The target is a polymerase nucleotidyl transferase domain-containing protein from Pseudomonas, or possibly one domain of it. The binding site spans several strands, the loops around them and a helical region with exposed acidic side chains. The binder is an 81-residue minibinder that meets this surface mainly through helices 2 and 3.

Target sequence: MSLSAIIFSLEQLAVGDFKEVILADGGHVSFGKPFRGSIREGDSDIWLALHSKDVIDEFYDAEDLQEWEDVLGAVPQVMIEVNLDHTEHAKLMYLKVFLSFAKAWPCILYDVDDAVLSYSSVLEKYKALLG

Starting binder sequence: PDLDAMTSAERIAYFIREMKLTLAELEKVAPPREYRKLNTEYRLFVYIVEMDPGSNLRDLAAFGYQKLTFLRGRLAELRAQ

Backbone model:
């Protein structure tokens, strides 16, 4: 099972917007390129990196982009790479942060199990993990 | 190797080399779609290192350690199947 995921946004998401979500979720941000964030809860960490469309276009081929466009209904404009530590709680944390982004921007999740999930699917999965 | 004796830059170089070697083994055993995702994330890590060489090396080294640790664990899981 992969412990990395991708949040794709269909709309531009500025560095300031990314920062606001990370801070609101109790994390902190690092200066640099790409702009980065981290969120820690107890002994669990997740890391995030904000990548522009230029990075998406450079690192993914047309077949990948077409597949995602078919699911998303548009070409993704922003990619947020998410990495989880080895803890089970991190699996709850990354769904929560996806939902925080998806409240304001049309997003999809390429999850740790390589499934492509809509907002409603992620919300359902998140609620199930809460119990 | 003794990671505690290394600088952050030395650790990053070590993690990049080890991730490349681990991915070569993962290509043999992982489902092709999973391998492609992991390899792209490796290429993105290398890109991050190249674009921000000076200001956040400790954070980048920690990030690289987590990625390498994950890849090694995943390889071990797949080999045990």
């Amino acid at each position: 099972m992969s412990l990395s995921a991708i949040i794709f946004s269909l709309e531009q998401l500025a560095v300031g917007d990314f920062k606001e979500v990370i801070l609101a979720d109790g994390g902190h941000v690092s200066f640099g390129k790409p702009f980065r964030g981290s969120i820690r809860e107890g002994d669990s960490d997740i890391w995030l990196a904000l990548h522009s469309k230029d990075v998406i276009d450079e690192f993914y081929d047309a077949e990948d982009l077409q597949e995602w466009e078919d699911v998303l209904g548009a070409v993704p404009q922003v990619m947020i790479e998410v990495n989880l530590d080895h803890t089970e709680h991190a699996k709850l944390m990354y769904l929560k942060v996806f939902l925080s982004f998806a409240k304001a921007w049309p997003c999809i999740l390429y999850d740790v199990d390589d499934a492509v999930l809509s907002y409603s699917s992620v919300l359902e999965k998140y609620k199930a993990l809460l119990g | 190797p003794d990671l505690d004796a290394m600088t952050s830059a030395e650790r990053i170089a070590y993690f990049i080399r080890e991730m490349k070697l681990t991915l070569a083994e993962l290509e043999k055993v992982a489902p092709p779609r999973e391998y492609r995702k992991l390899n792209t994330e490796y290429r993105l890590f290398v890109y991050i290192v190249e674009m921000d060489p000076g200001s956040n090396l400790r954070d980048l080294a920690a990030f690289g350690y987590q990625k390498l640790t994950f890849l090694r664990g995943r390889l071990a899981e797949l080999r045990a199947q």

Nothing here is measured in a lab: the structures and the effect of every variant are computational predictions. All mutations are in the binder, and each variant is made from and compared with the working design, meaning the best one so far.

R36Y+I48Y is predicted to be neutral, so the starting sequence remains the working design. Binder Y36 replaces a salt bridge to target D64 with hydrogen bonds to D64 and the backbone of target D61. Binder I48 rests against target P34 and H51, while the tyrosine also reaches target W47, A49 and E81 and hydrogen-bonds to H51 and E81. Salt bridges to target E67, E81 and D114 are lost elsewhere, which may offset the gains.

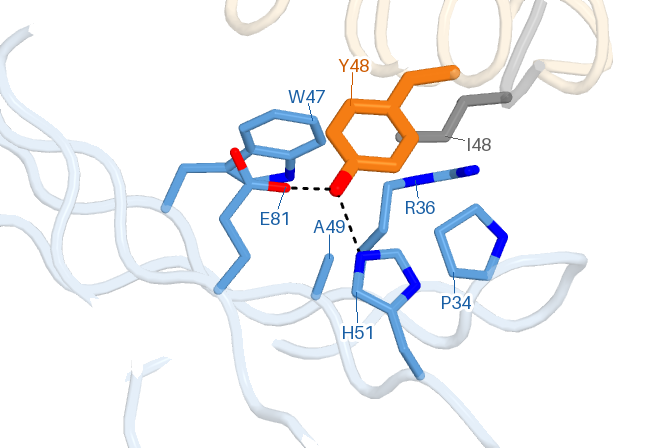
I48Y with target P34, R36, W47, A49, H51 and E81, showing the old side chain in gray, the new one in orange and target residues in blue. In every panel, a dashed line is a polar contact in that particular model; the text follows the consensus of the predictions, so the two can differ.

K37R makes predicted binding much stronger, and this variant becomes the working design. Like the lysine, the arginine hydrogen-bonds to the backbone of target S4 and D111, lies against target Y110 and pairs with target D114. It adds contact with target S2, and binder E41 moves its hydrogen bond from target S4 to S2. The broad guanidinium group probably serves these scattered partners better than a single amine.

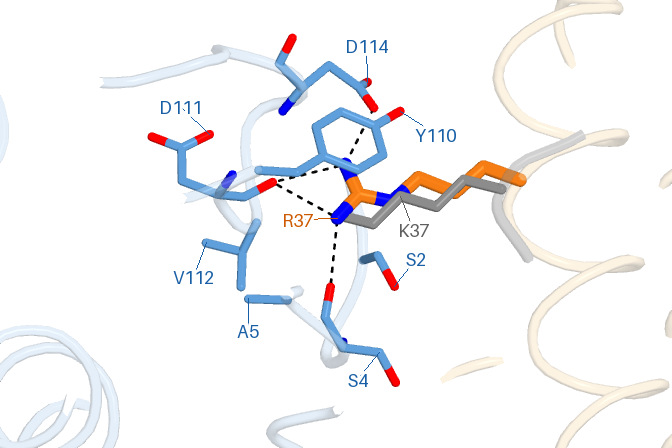
K37R among target S2, S4, A5, Y110, D111, V112 and D114.

Y47F scores level with the working design and is not kept. Either ring sits against target V55 and F59, so the hydroxyl at this helix 2 position appears dispensable.

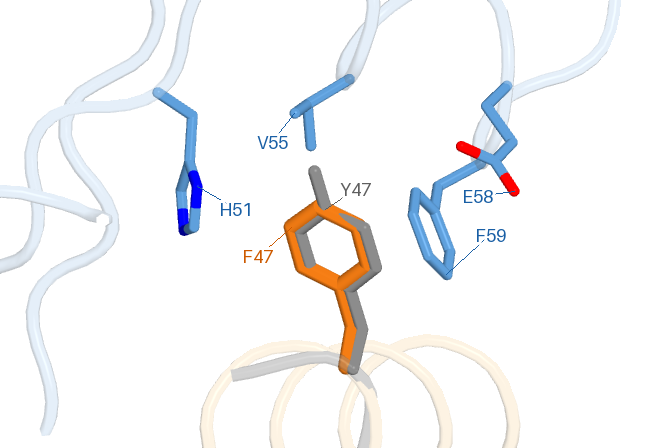
Y47F beside target H51, V55, E58 and F59.

E34D+I48N comes out ahead in the prediction, and both helix 2 mutations are carried forward. Binder N48 exchanges the isoleucine's nonpolar contact with target P34 and H51 for a hydrogen bond to target E81. Binder E34 only grazes target M1, whereas D34 lies near the like charge of target D114. Elsewhere, binder Q66 gains a hydrogen bond to the backbone of target H86, and the binder's loop contacts shift. The asparagine looks the likelier contributor, but the paired change cannot establish that.

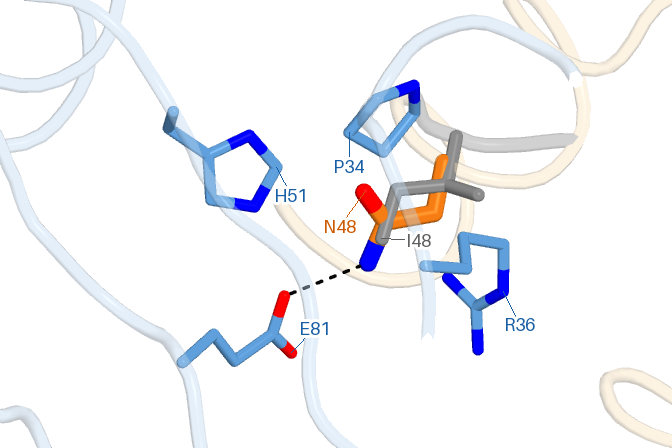
I48N with target P34, R36, H51 and E81.

T40F+D52I scores far below the working design and is dropped. Binder T40, in helix 2, fits against target F59 and Y60, while D52 in the binder's loop only brushes target K33 and R36. The variant cannot be placed reliably on the target, so its contacts are unknown. A phenyl ring may be too bulky at position 40, though the loop mutation could also be responsible.

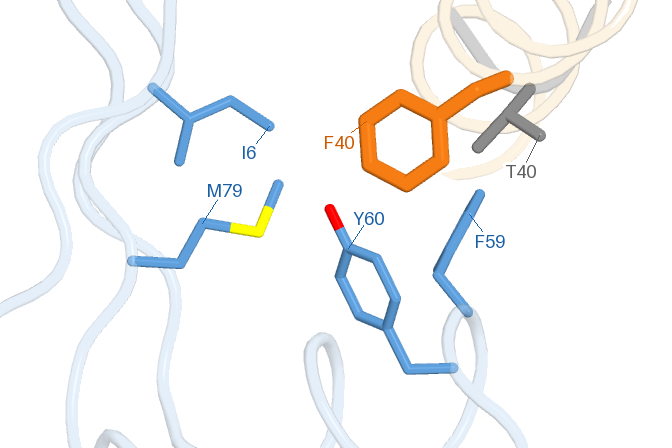
T40F with target I6, F59, Y60 and M79.

F63I is predicted to be beneficial and joins the working design. From helix 3, both side chains lie against target W47 and N83, so the contacts alone do not explain the gain. The smaller, branched isoleucine may fit more comfortably beside the tryptophan.

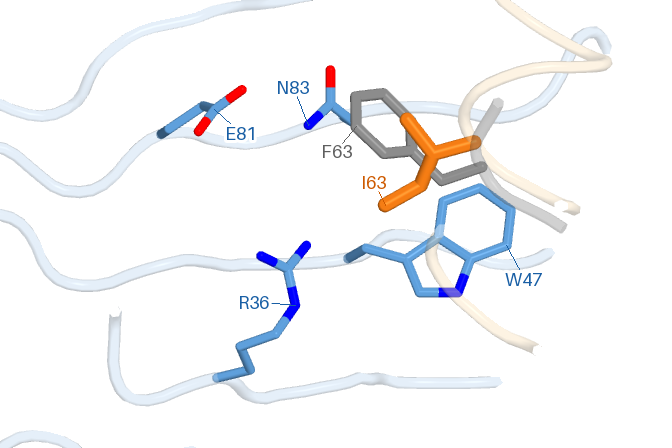
F63I near target R36, W47, E81 and N83.

M51Q leaves predicted binding about the same and is not adopted. The methionine, at the end of helix 2, leans on target K33, which the glutamine hardly reaches. That contact seems to contribute little.

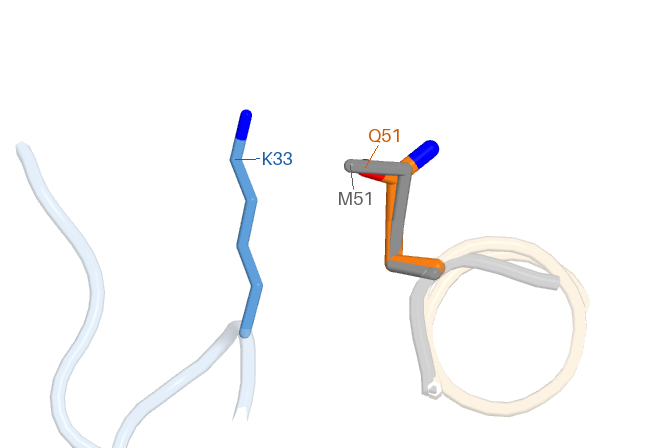
M51Q next to target K33.

R36L+Q66E comes out even in the prediction, and neither mutation is kept. Binder R36 forms salt bridges with target D61 and D64, whereas the leucine finds no lasting partner. In helix 3, E66 preserves the glutamine's contact with target W47, D85 and H86, including the hydrogen bonds to H86, although binder T69 loses touch with that histidine. Unless the mutations compensate for each other, the salt bridges matter little, perhaps because water competes for them.

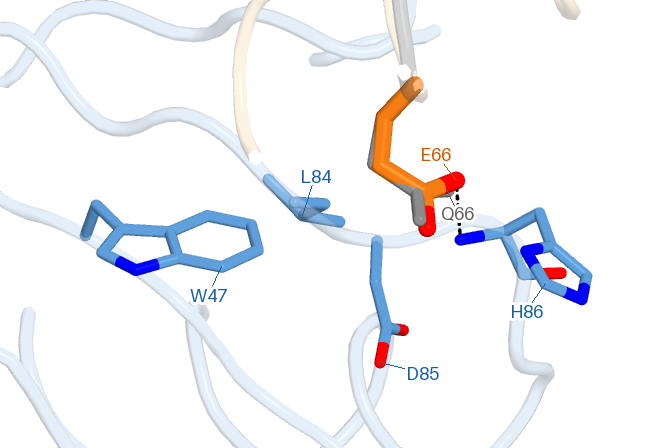
Q66E with target W47, L84, D85 and H86.

With N48F, predicted binding is weaker, so the asparagine stays. The phenylalanine reaches target P34, R36 and A49 but gives up the hydrogen bond to target E81. This single mutation suggests that a polar partner for the carboxylate is worth more here than added nonpolar contact.

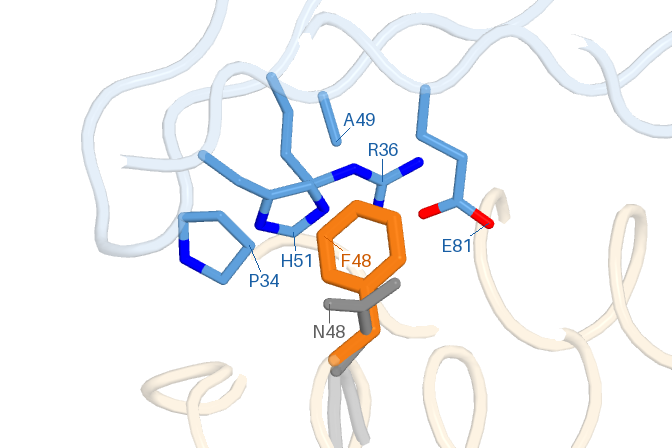
N48F among target P34, R36, A49, H51 and E81.

D34S is neutral in the prediction, and the working design keeps the aspartate. Serine removes the negative charge near target D114 and makes no persistent contact of its own. Any repulsion there appears mild, and position 34 does not seem to need an acid.

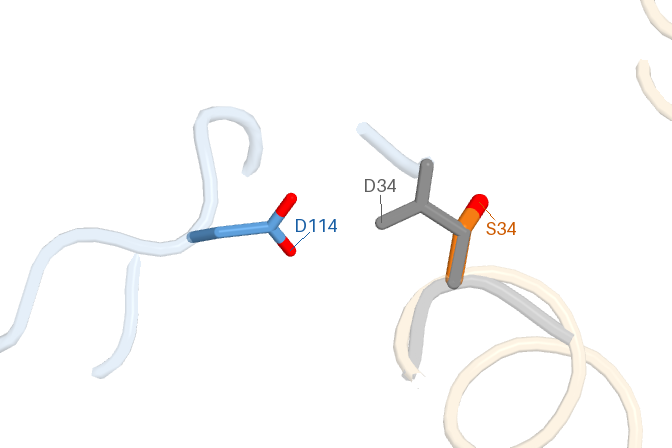
D34S near target D114.

Y47E scores about the same as the working design and is set aside. The glutamate still lies against target F59, but it loses the tyrosine's contact with target V55 and approaches the like charge of target E58. Binder position 47 apparently tolerates even the loss of its ring.

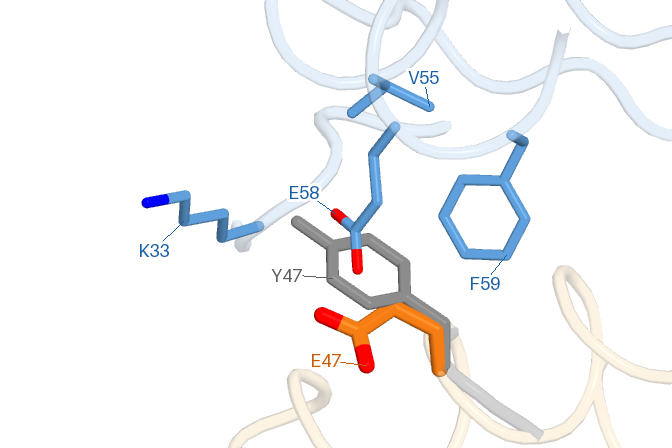
Y47E with target K33, V55, E58 and F59.

F70V is predicted to be deleterious and is not carried forward. The phenylalanine in helix 3 covers target M1, S2 and L3. Valine retains only L3 of these and picks up target H86, while nearby binder L38 slips from target S2 to L3. A short side chain probably cannot span the target's N-terminal segment as a ring does.

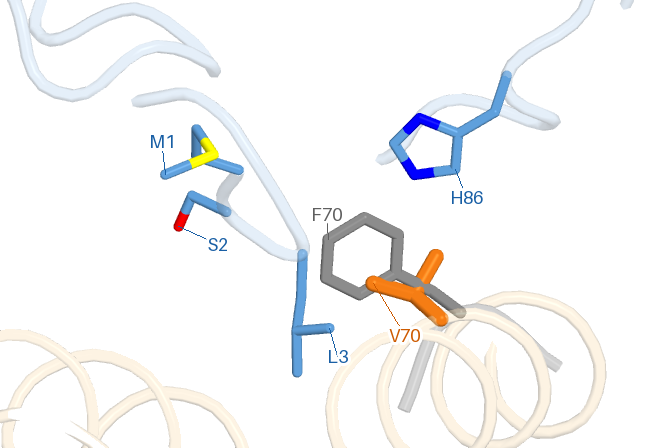
F70V beside target M1, S2, L3 and H86.

S55Y makes little difference to predicted binding, so the serine is retained. Sitting in the loop between helices 2 and 3, it skims target S30 and F31, whereas the tyrosine settles against F31. The added aromatic contact seems too peripheral to help.

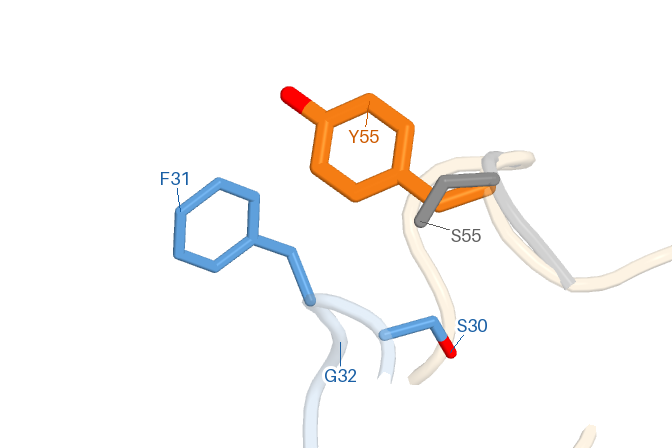
S55Y with target S30, F31 and G32.

R36Y+T40I comes out neither ahead nor behind in the prediction, leaving the working design unchanged. Binder Y36 substitutes hydrogen bonds for the salt bridges to target D61 and D64. Binder I40 rests on target F59 and Y60, as the threonine does. Both are β-branched, so shape may matter more than the hydroxyl at position 40.

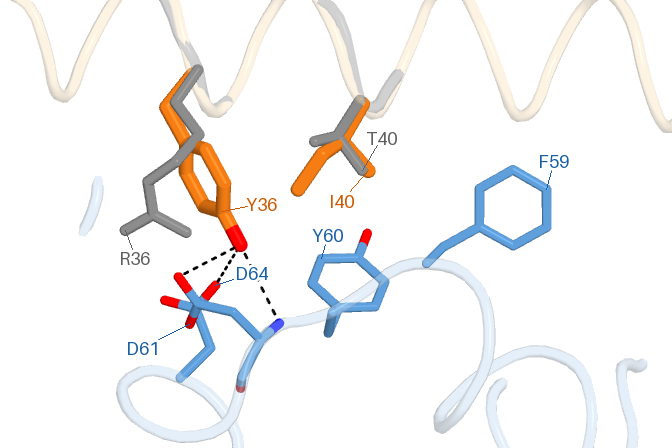
R36Y+T40I with target F59, Y60, D61 and D64.

F70Y scores on a par with the working design and is not kept. The tyrosine maintains the ring's contact with target M1, S2 and L3 and adds hydrogen bonds to the backbone of the first two. Those bonds may only repay the cost of taking the hydroxyl out of water. Together with the valine result, this points to the ring as the useful feature.

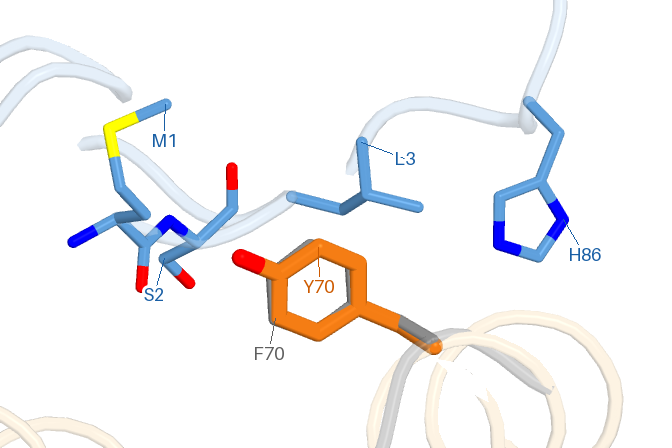
F70Y beside target M1, S2, L3 and H86.

R33K is predicted to be neutral, and the arginine stays. Binder R33, in helix 2, forms a salt bridge with target E67, while the lysine holds no stable contact. The ion pair therefore seems to add little.

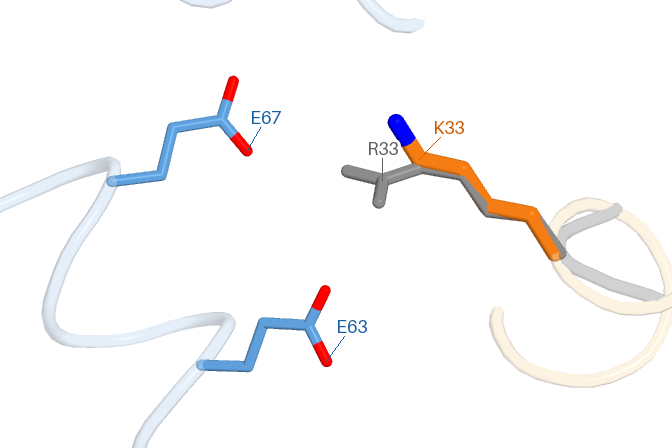
R33K near target E63 and E67.

N48D+D52M comes out behind in the prediction and is discarded. Binder D48 touches target P34 and pairs with target R36, but it puts a negative charge beside target E81, where the asparagine donates a hydrogen bond. In the loop, binder M52 lies against target R36, replacing the aspartate's glancing contact with target K33. Binder K67 also gains a salt bridge to target E81. Repulsion at position 48 is a plausible cause, though it cannot be separated from the loop mutation.

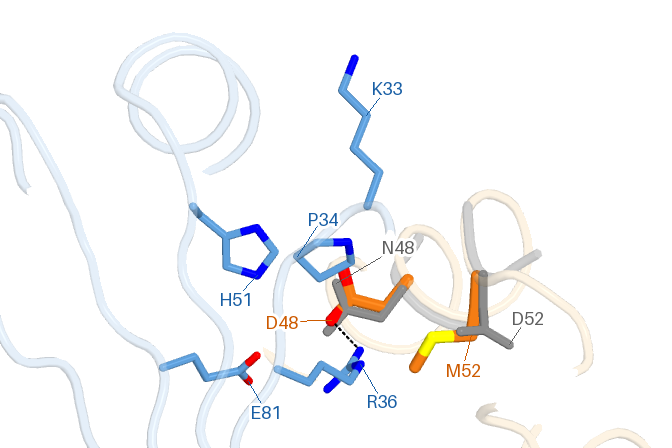
N48D+D52M with target K33, P34, R36, H51 and E81.

R33H leaves predicted binding essentially unchanged and is not adopted. The histidine trades the salt bridge with target E67 for a hydrogen bond to target Y110, again suggesting that binder position 33 is permissive.

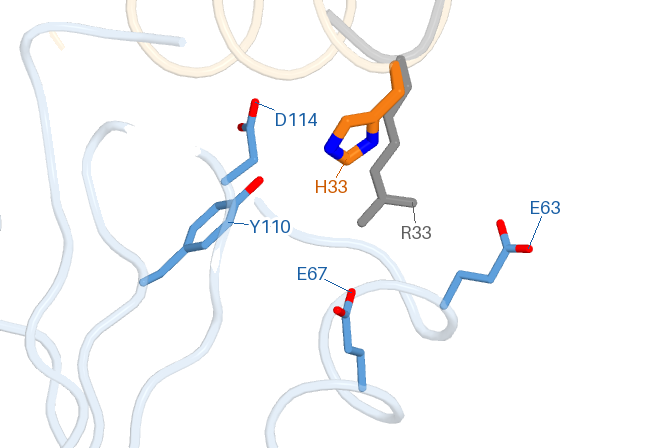
R33H with target E63, E67, Y110 and D114.

The best design overall carries E34D+K37R+I48N+F63I. It scores far above the starting binder, and its interface is predicted with confidence.

Final binder sequence: PDLDAMTSAERIAYFIREMKLTLAELEKVAPPRDYRRLNTEYRLFVYNVEMDPGSNLRDLAAIGYQKLTFLRGRLAELRAQ

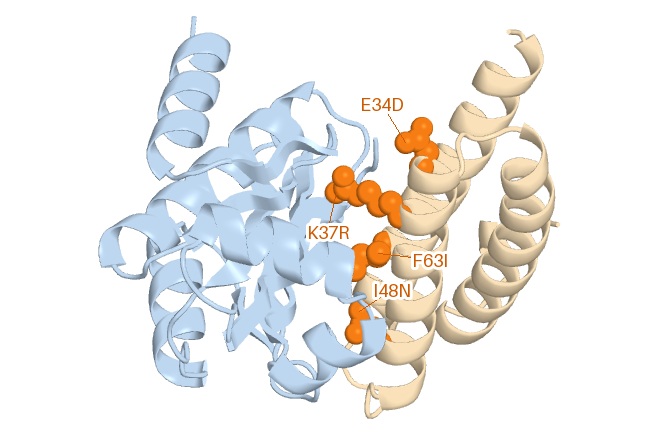
The final complex, with the target in pale blue, the binder in pale orange and the side chains that differ from the start as orange spheres.

Against this target, the predictions most clearly favor arginine at binder position 37, where it can engage target D114, Y110 and the neighbouring backbone together. At binder position 48 they favor an uncharged hydrogen-bond donor, such as asparagine, facing target E81. In helix 3 they prefer isoleucine to phenylalanine at position 63, against target W47 and N83, and an aromatic ring at position 70, across the target's N-terminus. Binder position 40 appears to accept threonine or isoleucine against target F59 and Y60.

Binder positions 33, 34, 36, 47, 51 and 55 tolerate varied side chains, and 66 appears to take glutamine or glutamate. The salt bridges to the target's acidic helical region seem optional when removed one binder position at a time. The predictions argue against shrinking position 70 to valine or placing phenylalanine at 48. They also disfavor an acid at 48 and, more sharply, a bulky ring at 40, although each of these is seen only alongside a hydrophobic replacement of binder D52.